# Designing a minibinder for an SCP domain-containing protein

The target is an SCP domain-containing protein from Alphaproteobacteria, possibly a single domain of it. Its binding site spans strands, helices and loops, and mixes aromatic with charged side chains. All structures and binding outcomes here are computed; none comes from measurement.

Target sequence: MTPPQDSRPSASVEVRLLDAHNAERRRVGAPPLVWSADLEVEARVWARELMATRRFAHDPRPHGHGENLWTGWGDRVWTPEEMVEDWTRQRTDYRPGVFPNVSRTGNWTAVGHYTQLIWSGTTHVGCAIEAREGQQLLACRYSPPGNVDGRRP

The 70-residue starting binder, which is the first lead: MRYRIEDVDRGAVIFLRLEPDGAARLTLVRVPEDRPPPAGADSWEFEPIERLLADGLDRLPPNIEIEPLP

Folding the sequences together gives this model.
């Protein structure tokens, strides 16, 4: 009888993206997110559309879901953790409060990736990374959406 | 180095992080439909961004404004 193989592959992109979200949510006391295959499909369709049309823009029909986007160019490959860190580092400008009054500088867009990421009312996330030579693009979809005026993150 | 970049003709804003080796990355945030728009990013074509990165931030087209962020 062959001994069990305990060589696990590296964590999948989805596990790494979910873990990066949930690490910050745990730090701030928000409930963890659960991965949604349906949100992942939505994110992938949009990411592919952006790559095909060469645009960096939010989906005009997001099905009532929240959305964070990231893209990068250069002779390197970004990790899922590096991509999410660009969102979580916005916490340095974050001020707890009632949305959109959540920025120390008065502009919520400087912290809006972070507030969506930690949004306590959001329960599900799904993301996709699309890549071409010299560029990667990450889209994440959130349900229920965060960044709702008059609500706290 | 982080920057806020605005195309004043379109009212589009992006937040750029530029690495010393020339690599760049951008983020966008969903603007809620029922709220007065902030001075925030909503949409960019790749080509103007790629041109901006190739030509450098100190040689901007007249419709592009840039603000360093802390």
């Amino acid at each position: 009888m062959t001994p069990p193989q305990d060589s696990r592959p590296s964590a999948s992109v989805e596990v790494r993206l979910l873990d990066a979200h949930n690490a910050e949510r745990r730090r701030v006391g928000a409930p963890p997110l659960v991965w949604s295959a349906d949100l992942e499909v939505e994110a992938r369709v949009w990411a592919r559309e952006l790559m095909a049309t060469r645009r960096f823009a939010h989906d005009p029909r997001p099905h009532g879901h929240g959305e964070n986007l990231w893209t990068g160019w250069g002779d390197r490959v970004w990790t899922p953790e590096e991509m999410v860190e660009d969102w979580t580092r916005q916490r340095t400008d974050y001020r707890p409060g009632v949305f959109p009054n959540v920025s120390r500088t008065g502009n919520w867009t400087a912290v809006g990736h972070y507030t969506q990421l930690i949004w306590s009312g959001t329960t599900h996330v799904g993301c996709a990374i699309e890549a071409r030579e010299g560029q990667q693009l990450l889209a994440c979809r959130y349900s229920p959406p965060g960044n709702v005026d008059g609500r706290r993150p | 180095m982080r920057y806020r970049i605005e195309d004043v003709d379109r009212g589009a804003v992006i937040f750029l992080r530029l690495e010393p080796d020339g690599a760049a990355r951008l983020t966008l945030v969903r603007v809620p439909e029922d709220r007065p728009p902030p001075a925030g990013a909503d949409s960019w074509e790749f080509e103007p961004i790629e041109r901006l990165l190739a030509d450098g931030l100190d040689r901007l087209p007249p419709n592009i404004e840039i603000e360093p962020l802390p």

## p.Asp42Glu

Q: What happens when the binder's loop residue Asp42 becomes glutamate?

A: Predicted affinity decreases. Asp42 only grazes target Phe56, Ala57 and His58, and the variant cannot be placed reliably. Such faint contacts do not explain the loss.

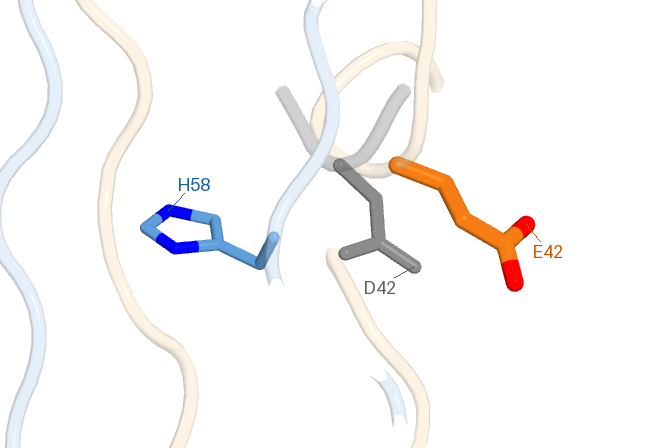
p.Asp42Glu near target His58, with the old side chain gray, the new one orange and the target blue. Dashes in these pictures mark polar contacts in a single prediction; some don't hold up in repeat predictions, and the text doesn't count them.

## p.Leu26Asp

Q: How does aspartate fare at position 26, in the binder's third strand?

A: The modelled interaction gets weaker. Leu26 rests against target Phe56 and Trp73 and forms a backbone hydrogen bond with Thr71. The variant's binding position is uncertain, but a charge probably suits this aromatic patch poorly.

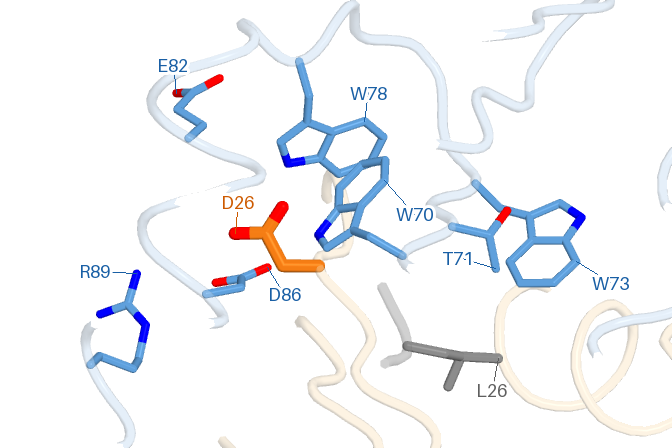
p.Leu26Asp overlaid on the earlier design's pose, near target Trp70, Thr71 and Trp73.

## p.Leu28Phe

Q: What does phenylalanine do in place of the binder's loop residue Leu28?

A: Predicted affinity holds steady, so leucine stays. Either side chain lies against target Phe56, Ala57 and His58. The backbone keeps its hydrogen bond to target His113 and adds another to His58, without evident benefit.

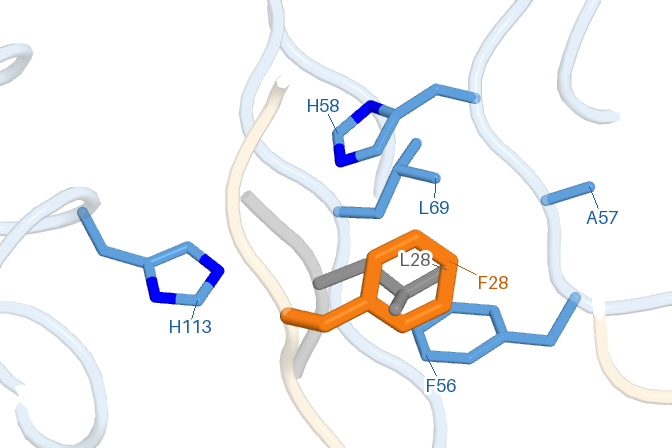
p.Leu28Phe among target Phe56, Ala57, His58 and His113.

## p.Phe46Tyr

Q: What follows when Phe46, in the binder's first helix, becomes tyrosine?

A: The variant is expected to be a weaker binder. Phe46 nestles among target Met51, Arg54, Arg55, Phe56, Trp73 and Gln135. Tyrosine yields no dependable model of the complex; its hydroxyl may lack room or a hydrogen-bonding partner.

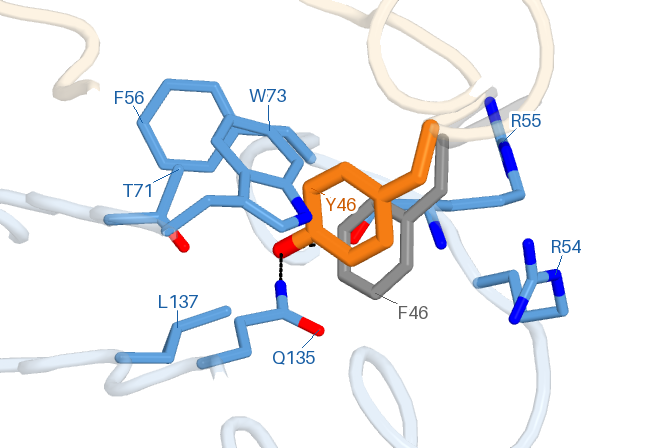
p.Phe46Tyr with target Arg54, Phe56, Trp73 and Gln135.

## p.Arg17Glu

Q: What comes of reversing the charge of Arg17, in the binder's second strand?

A: The modelled interaction is essentially unchanged, and arginine stays. A salt bridge replaces the like-charge pairing with target Arg89, and binder Ile14 reaches target Phe56. Exposure to water may blunt the bridge's value.

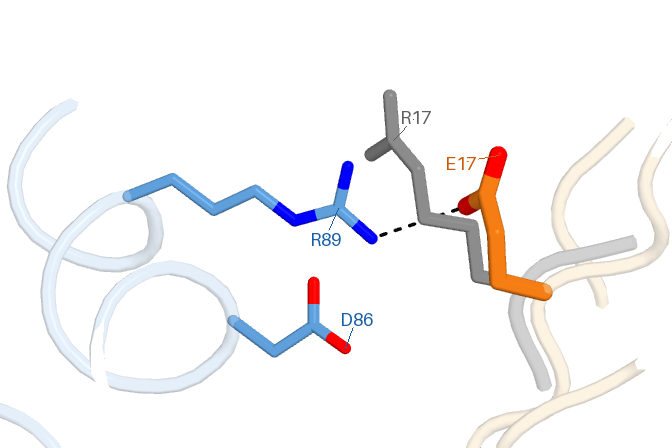
p.Arg17Glu beside target Asp86 and Arg89.

## p.Glu50Asp

Q: How does shortening the binder's helical Glu50 to aspartate affect binding?

A: Predicted affinity falls. Glu50 forms salt bridges with target Arg54 and Arg132, and both touches and hydrogen-bonds to Trp73. The variant's placement is unresolved, though aspartate plausibly falls short of these partners.

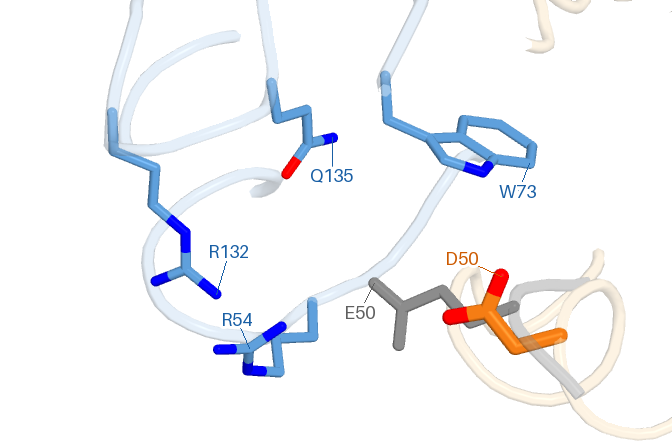
p.Glu50Asp with target Arg54, Trp73 and Arg132.

## p.Phe15Tyr

Q: What happens when Phe15, in the binder's second strand, becomes tyrosine?

A: Predicted affinity increases, making this variant the current lead. The ring still leans on target Thr109 and now hydrogen-bonds to it, a likely source of the gain. Binder Ile14 also meets target Phe56.

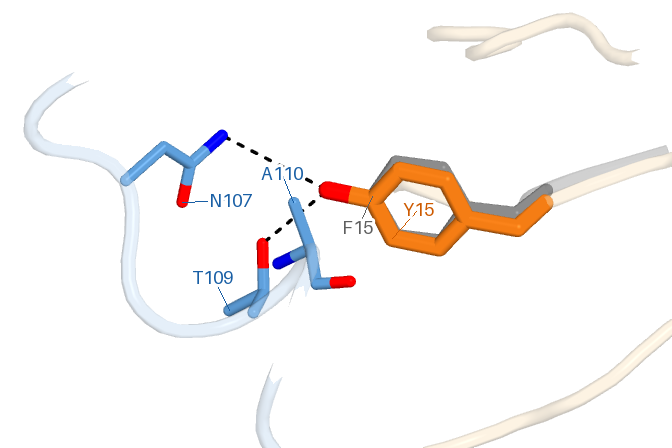
p.Phe15Tyr near target Asn107, Thr109 and Ala110.

## p.Leu28Met

Q: How does methionine compare with the binder's Leu28?

A: The variant is expected to bind about equally well and is set aside. Flexible methionine keeps leucine's contacts with target Phe56, Ala57, His58 and His113. As with phenylalanine, an added backbone hydrogen bond to His58 brings no clear advantage.

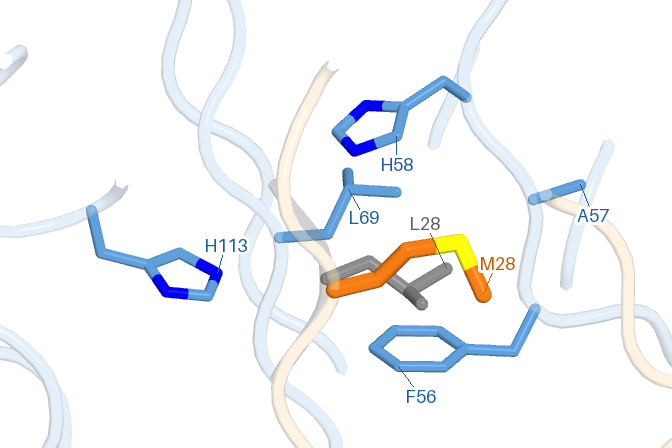
p.Leu28Met among target Phe56, Ala57, His58 and His113.

## p.Pro32Leu

Q: What does leucine do in place of the binder's loop residue Pro32?

A: The modelled interaction weakens. In the current lead, proline touches target Phe99; leucine lies instead against Gly66, Gly146 and Asn147. Losing proline's rigid ring may let the loop shift unfavorably.

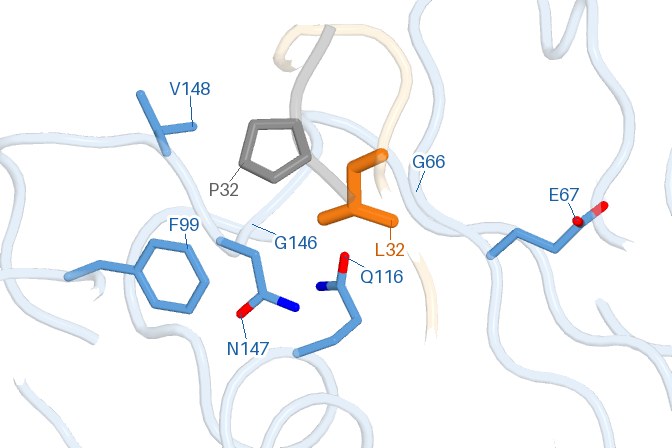
p.Pro32Leu near target Gly66, Phe99, Gly146 and Asn147.

## p.Leu28Lys

Q: What is the effect of lysine at binder position 28?

A: Predicted affinity stays about level, and leucine is retained. Lysine gives up the packing against target Phe56, Ala57 and His58 and merely brushes His113. That packing therefore seems to contribute little.

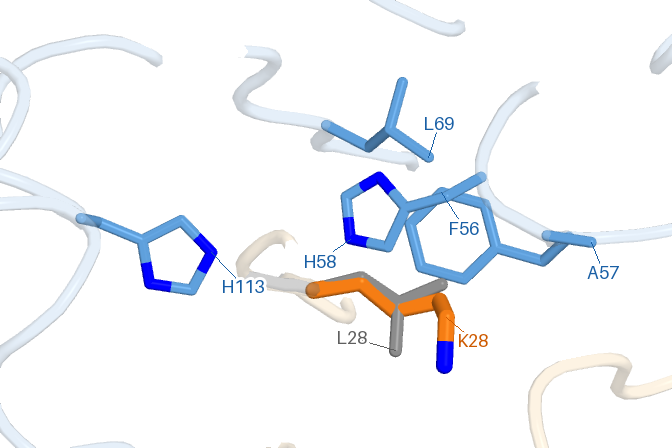
p.Leu28Lys with target Phe56, Ala57, His58 and His113.

## p.Val29Pro + p.Ser43Ala

Q: What results from proline at binder loop position 29 together with alanine at 43, in the fourth strand?

A: The variant is expected to be a much stronger binder and becomes the current lead. Pro29 keeps valine's backbone hydrogen bond to target His58 but loses its packing against Trp108, Thr109 and His113. Position 43 only skims target Phe56 and Ala57, before and after.

Binder Arg30 stops resting on target His58, touches Gly112, and hydrogen-bonds to Asn68 and the Glu67 backbone. Proline may stiffen the loop and alanine may alter the strand, but neither change is tested alone, so neither can take the credit.

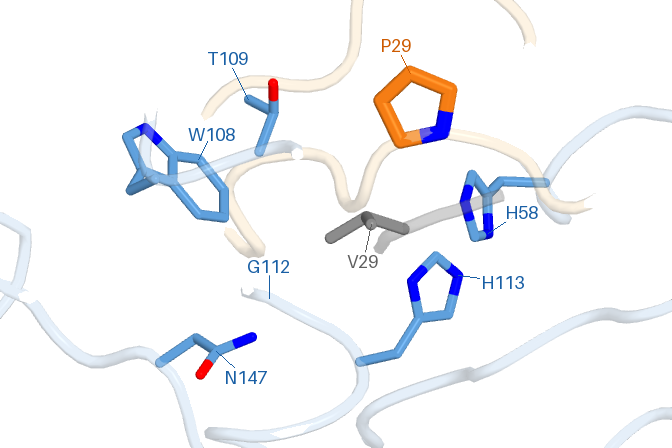
p.Val29Pro near target His58, Trp108, Thr109 and His113.

## p.Thr27His

Q: How does histidine fare in place of Thr27, in the binder's third strand?

A: Predicted affinity drops. Threonine lightly touches target Phe56, Leu69, Trp70, Trp87, Gln90 and His113. Histidine hydrogen-bonds to Gln90 and presses on His113, yet its bulk may cost more in this enclosed spot than those contacts return.

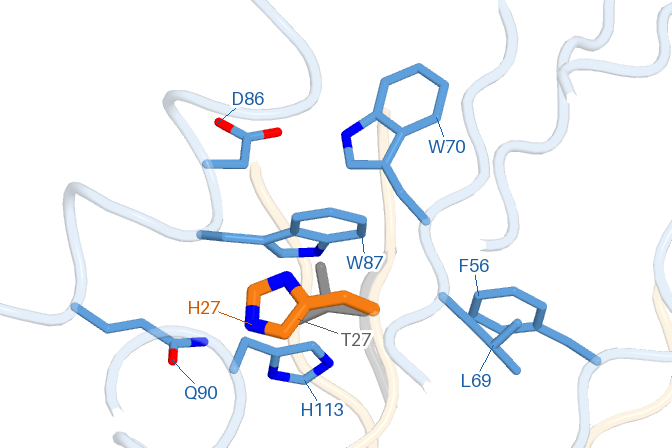
p.Thr27His surrounded by target Trp70, Trp87, Gln90 and His113.

## p.Ala24Pro

Q: What happens when Ala24, in the same binder strand, becomes proline?

A: The modelled interaction is about as strong as before, so alanine stays. Proline preserves the backbone hydrogen bond with target Trp73 and adds packing against it. Binder Arg2 and Tyr15 gain contacts while Arg30 loses its bond to target Asn68, so the shifts may cancel.

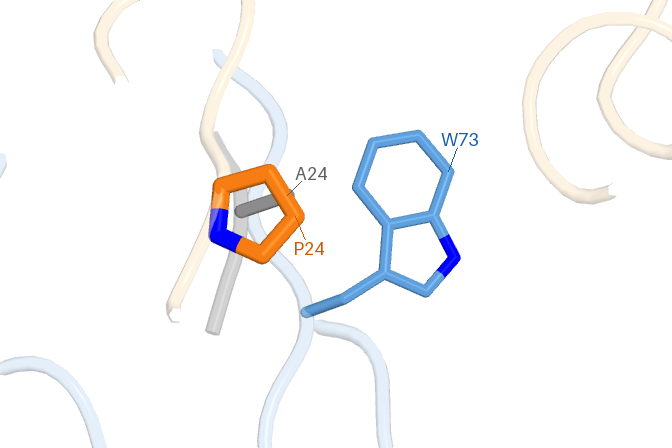
p.Ala24Pro beside target Trp73.

## p.Pro32Phe

Q: What does phenylalanine do at binder position 32?

A: The variant is expected to be a weaker binder. Proline now rests on target Trp108, which phenylalanine hardly reaches. Binder Arg30 returns to target His58, abandoning Glu67, Asn68 and Gly112. As with leucine, the result suggests that proline shapes this loop.

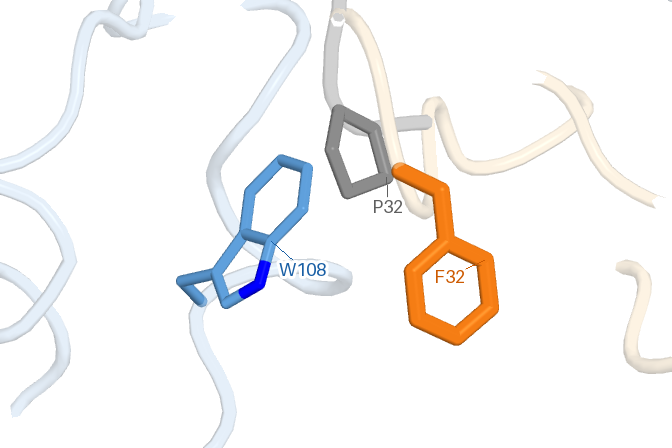
p.Pro32Phe beside target Trp108.

## p.Leu26Val

Q: How does valine compare with the binder's Leu26?

A: The modelled interaction gets stronger, and this variant becomes the current lead. Valine loses packing against target Thr71 but keeps the backbone hydrogen bond to it and the contacts with Phe56 and Trp73. Unlike aspartate it is nonpolar, and its branched shape favors strands, which may explain the gain. Among other shifts, binder Arg17 forms a salt bridge with target Glu85.

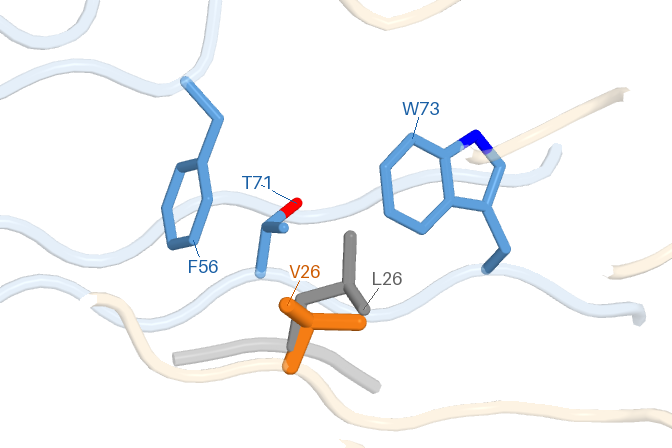
p.Leu26Val with target Phe56, Thr71 and Trp73.

## p.Val31Trp

Q: What follows when the binder's loop residue Val31 becomes tryptophan?

A: Predicted affinity rises, and the change is carried forward. Valine scarcely reaches target Trp108, whereas tryptophan lies against Trp108 and Thr109. Its broad ring probably buries surface that valine leaves exposed.

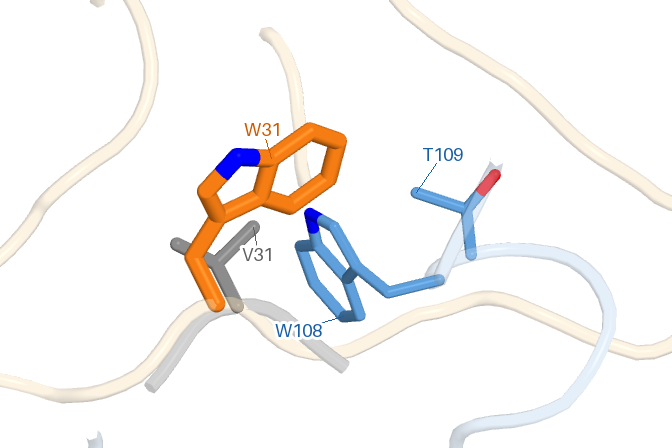
p.Val31Trp with target Trp108 and Thr109.

## p.Glu50Gly

Q: What is the effect of glycine at binder position 50?

A: Predicted affinity decreases sharply, so glutamate stays. The links to target Arg54, Arg132 and Trp73 vanish, and binder Phe46 loses touch with target Leu137. Glycine may also loosen the helix. Together with the aspartate variant, this suggests that both charge and reach matter.

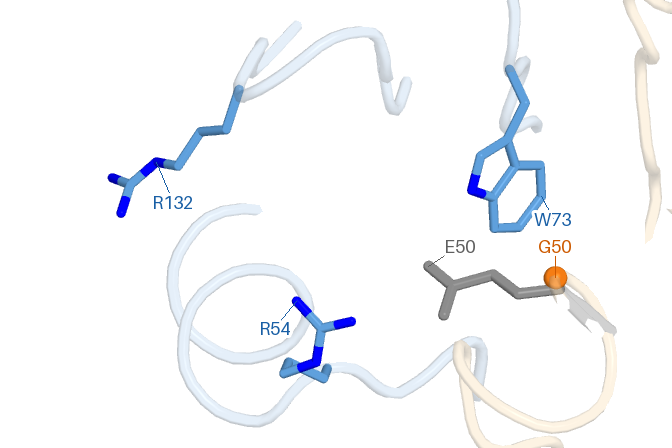
p.Glu50Gly with target Arg54, Trp73 and Arg132.

## The final design

The best design carries p.Phe15Tyr + p.Leu26Val + p.Val29Pro + p.Val31Trp + p.Ser43Ala. It is expected to be a far stronger binder than the starting design, and its interface is modelled with confidence.

Final sequence: MRYRIEDVDRGAVIYLRLEPDGAARVTLPRWPEDRPPPAGADAWEFEPIERLLADGLDRLPPNIEIEPLP

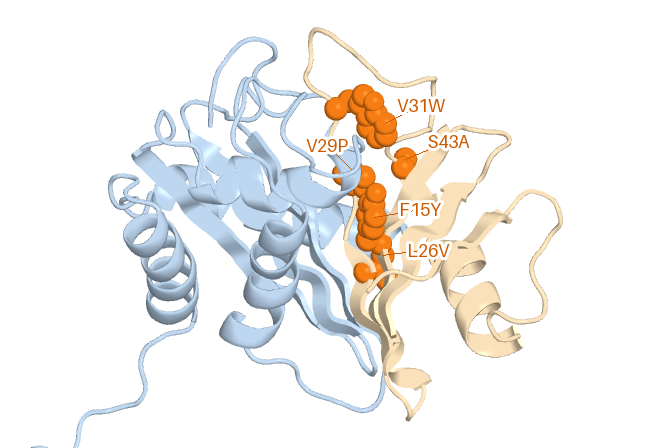
The whole final complex, with the target pale blue, the binder pale orange and side chains that differ from the start as orange spheres.

## What this target wants from a binder

The predictions favor a binder whose backbone pairs with the target's strands: Ala24 and Val26 with target Trp73 and Thr71, and Trp44 and Phe46 with target Phe56 and Arg54.

Around target Phe56 and Trp73, they favor nonpolar side chains, with valine at binder position 26 and phenylalanine at 46. Position 50 calls for glutamate, which reaches target Arg54 and Arg132. Near target Trp108 and Thr109, the preferred binder residues are a hydrogen-bonding tyrosine at 15, a broad tryptophan at 31 and a rigid proline at 32. Binder Pro29 and Ala43 are supported only as a pair.

Binder positions 17, 24 and 28 tolerate the substitutions tried. The predictions argue against aspartate at 26, histidine at 27, leucine or phenylalanine at 32, glutamate at 42, tyrosine at 46, and a shortened or missing side chain at 50.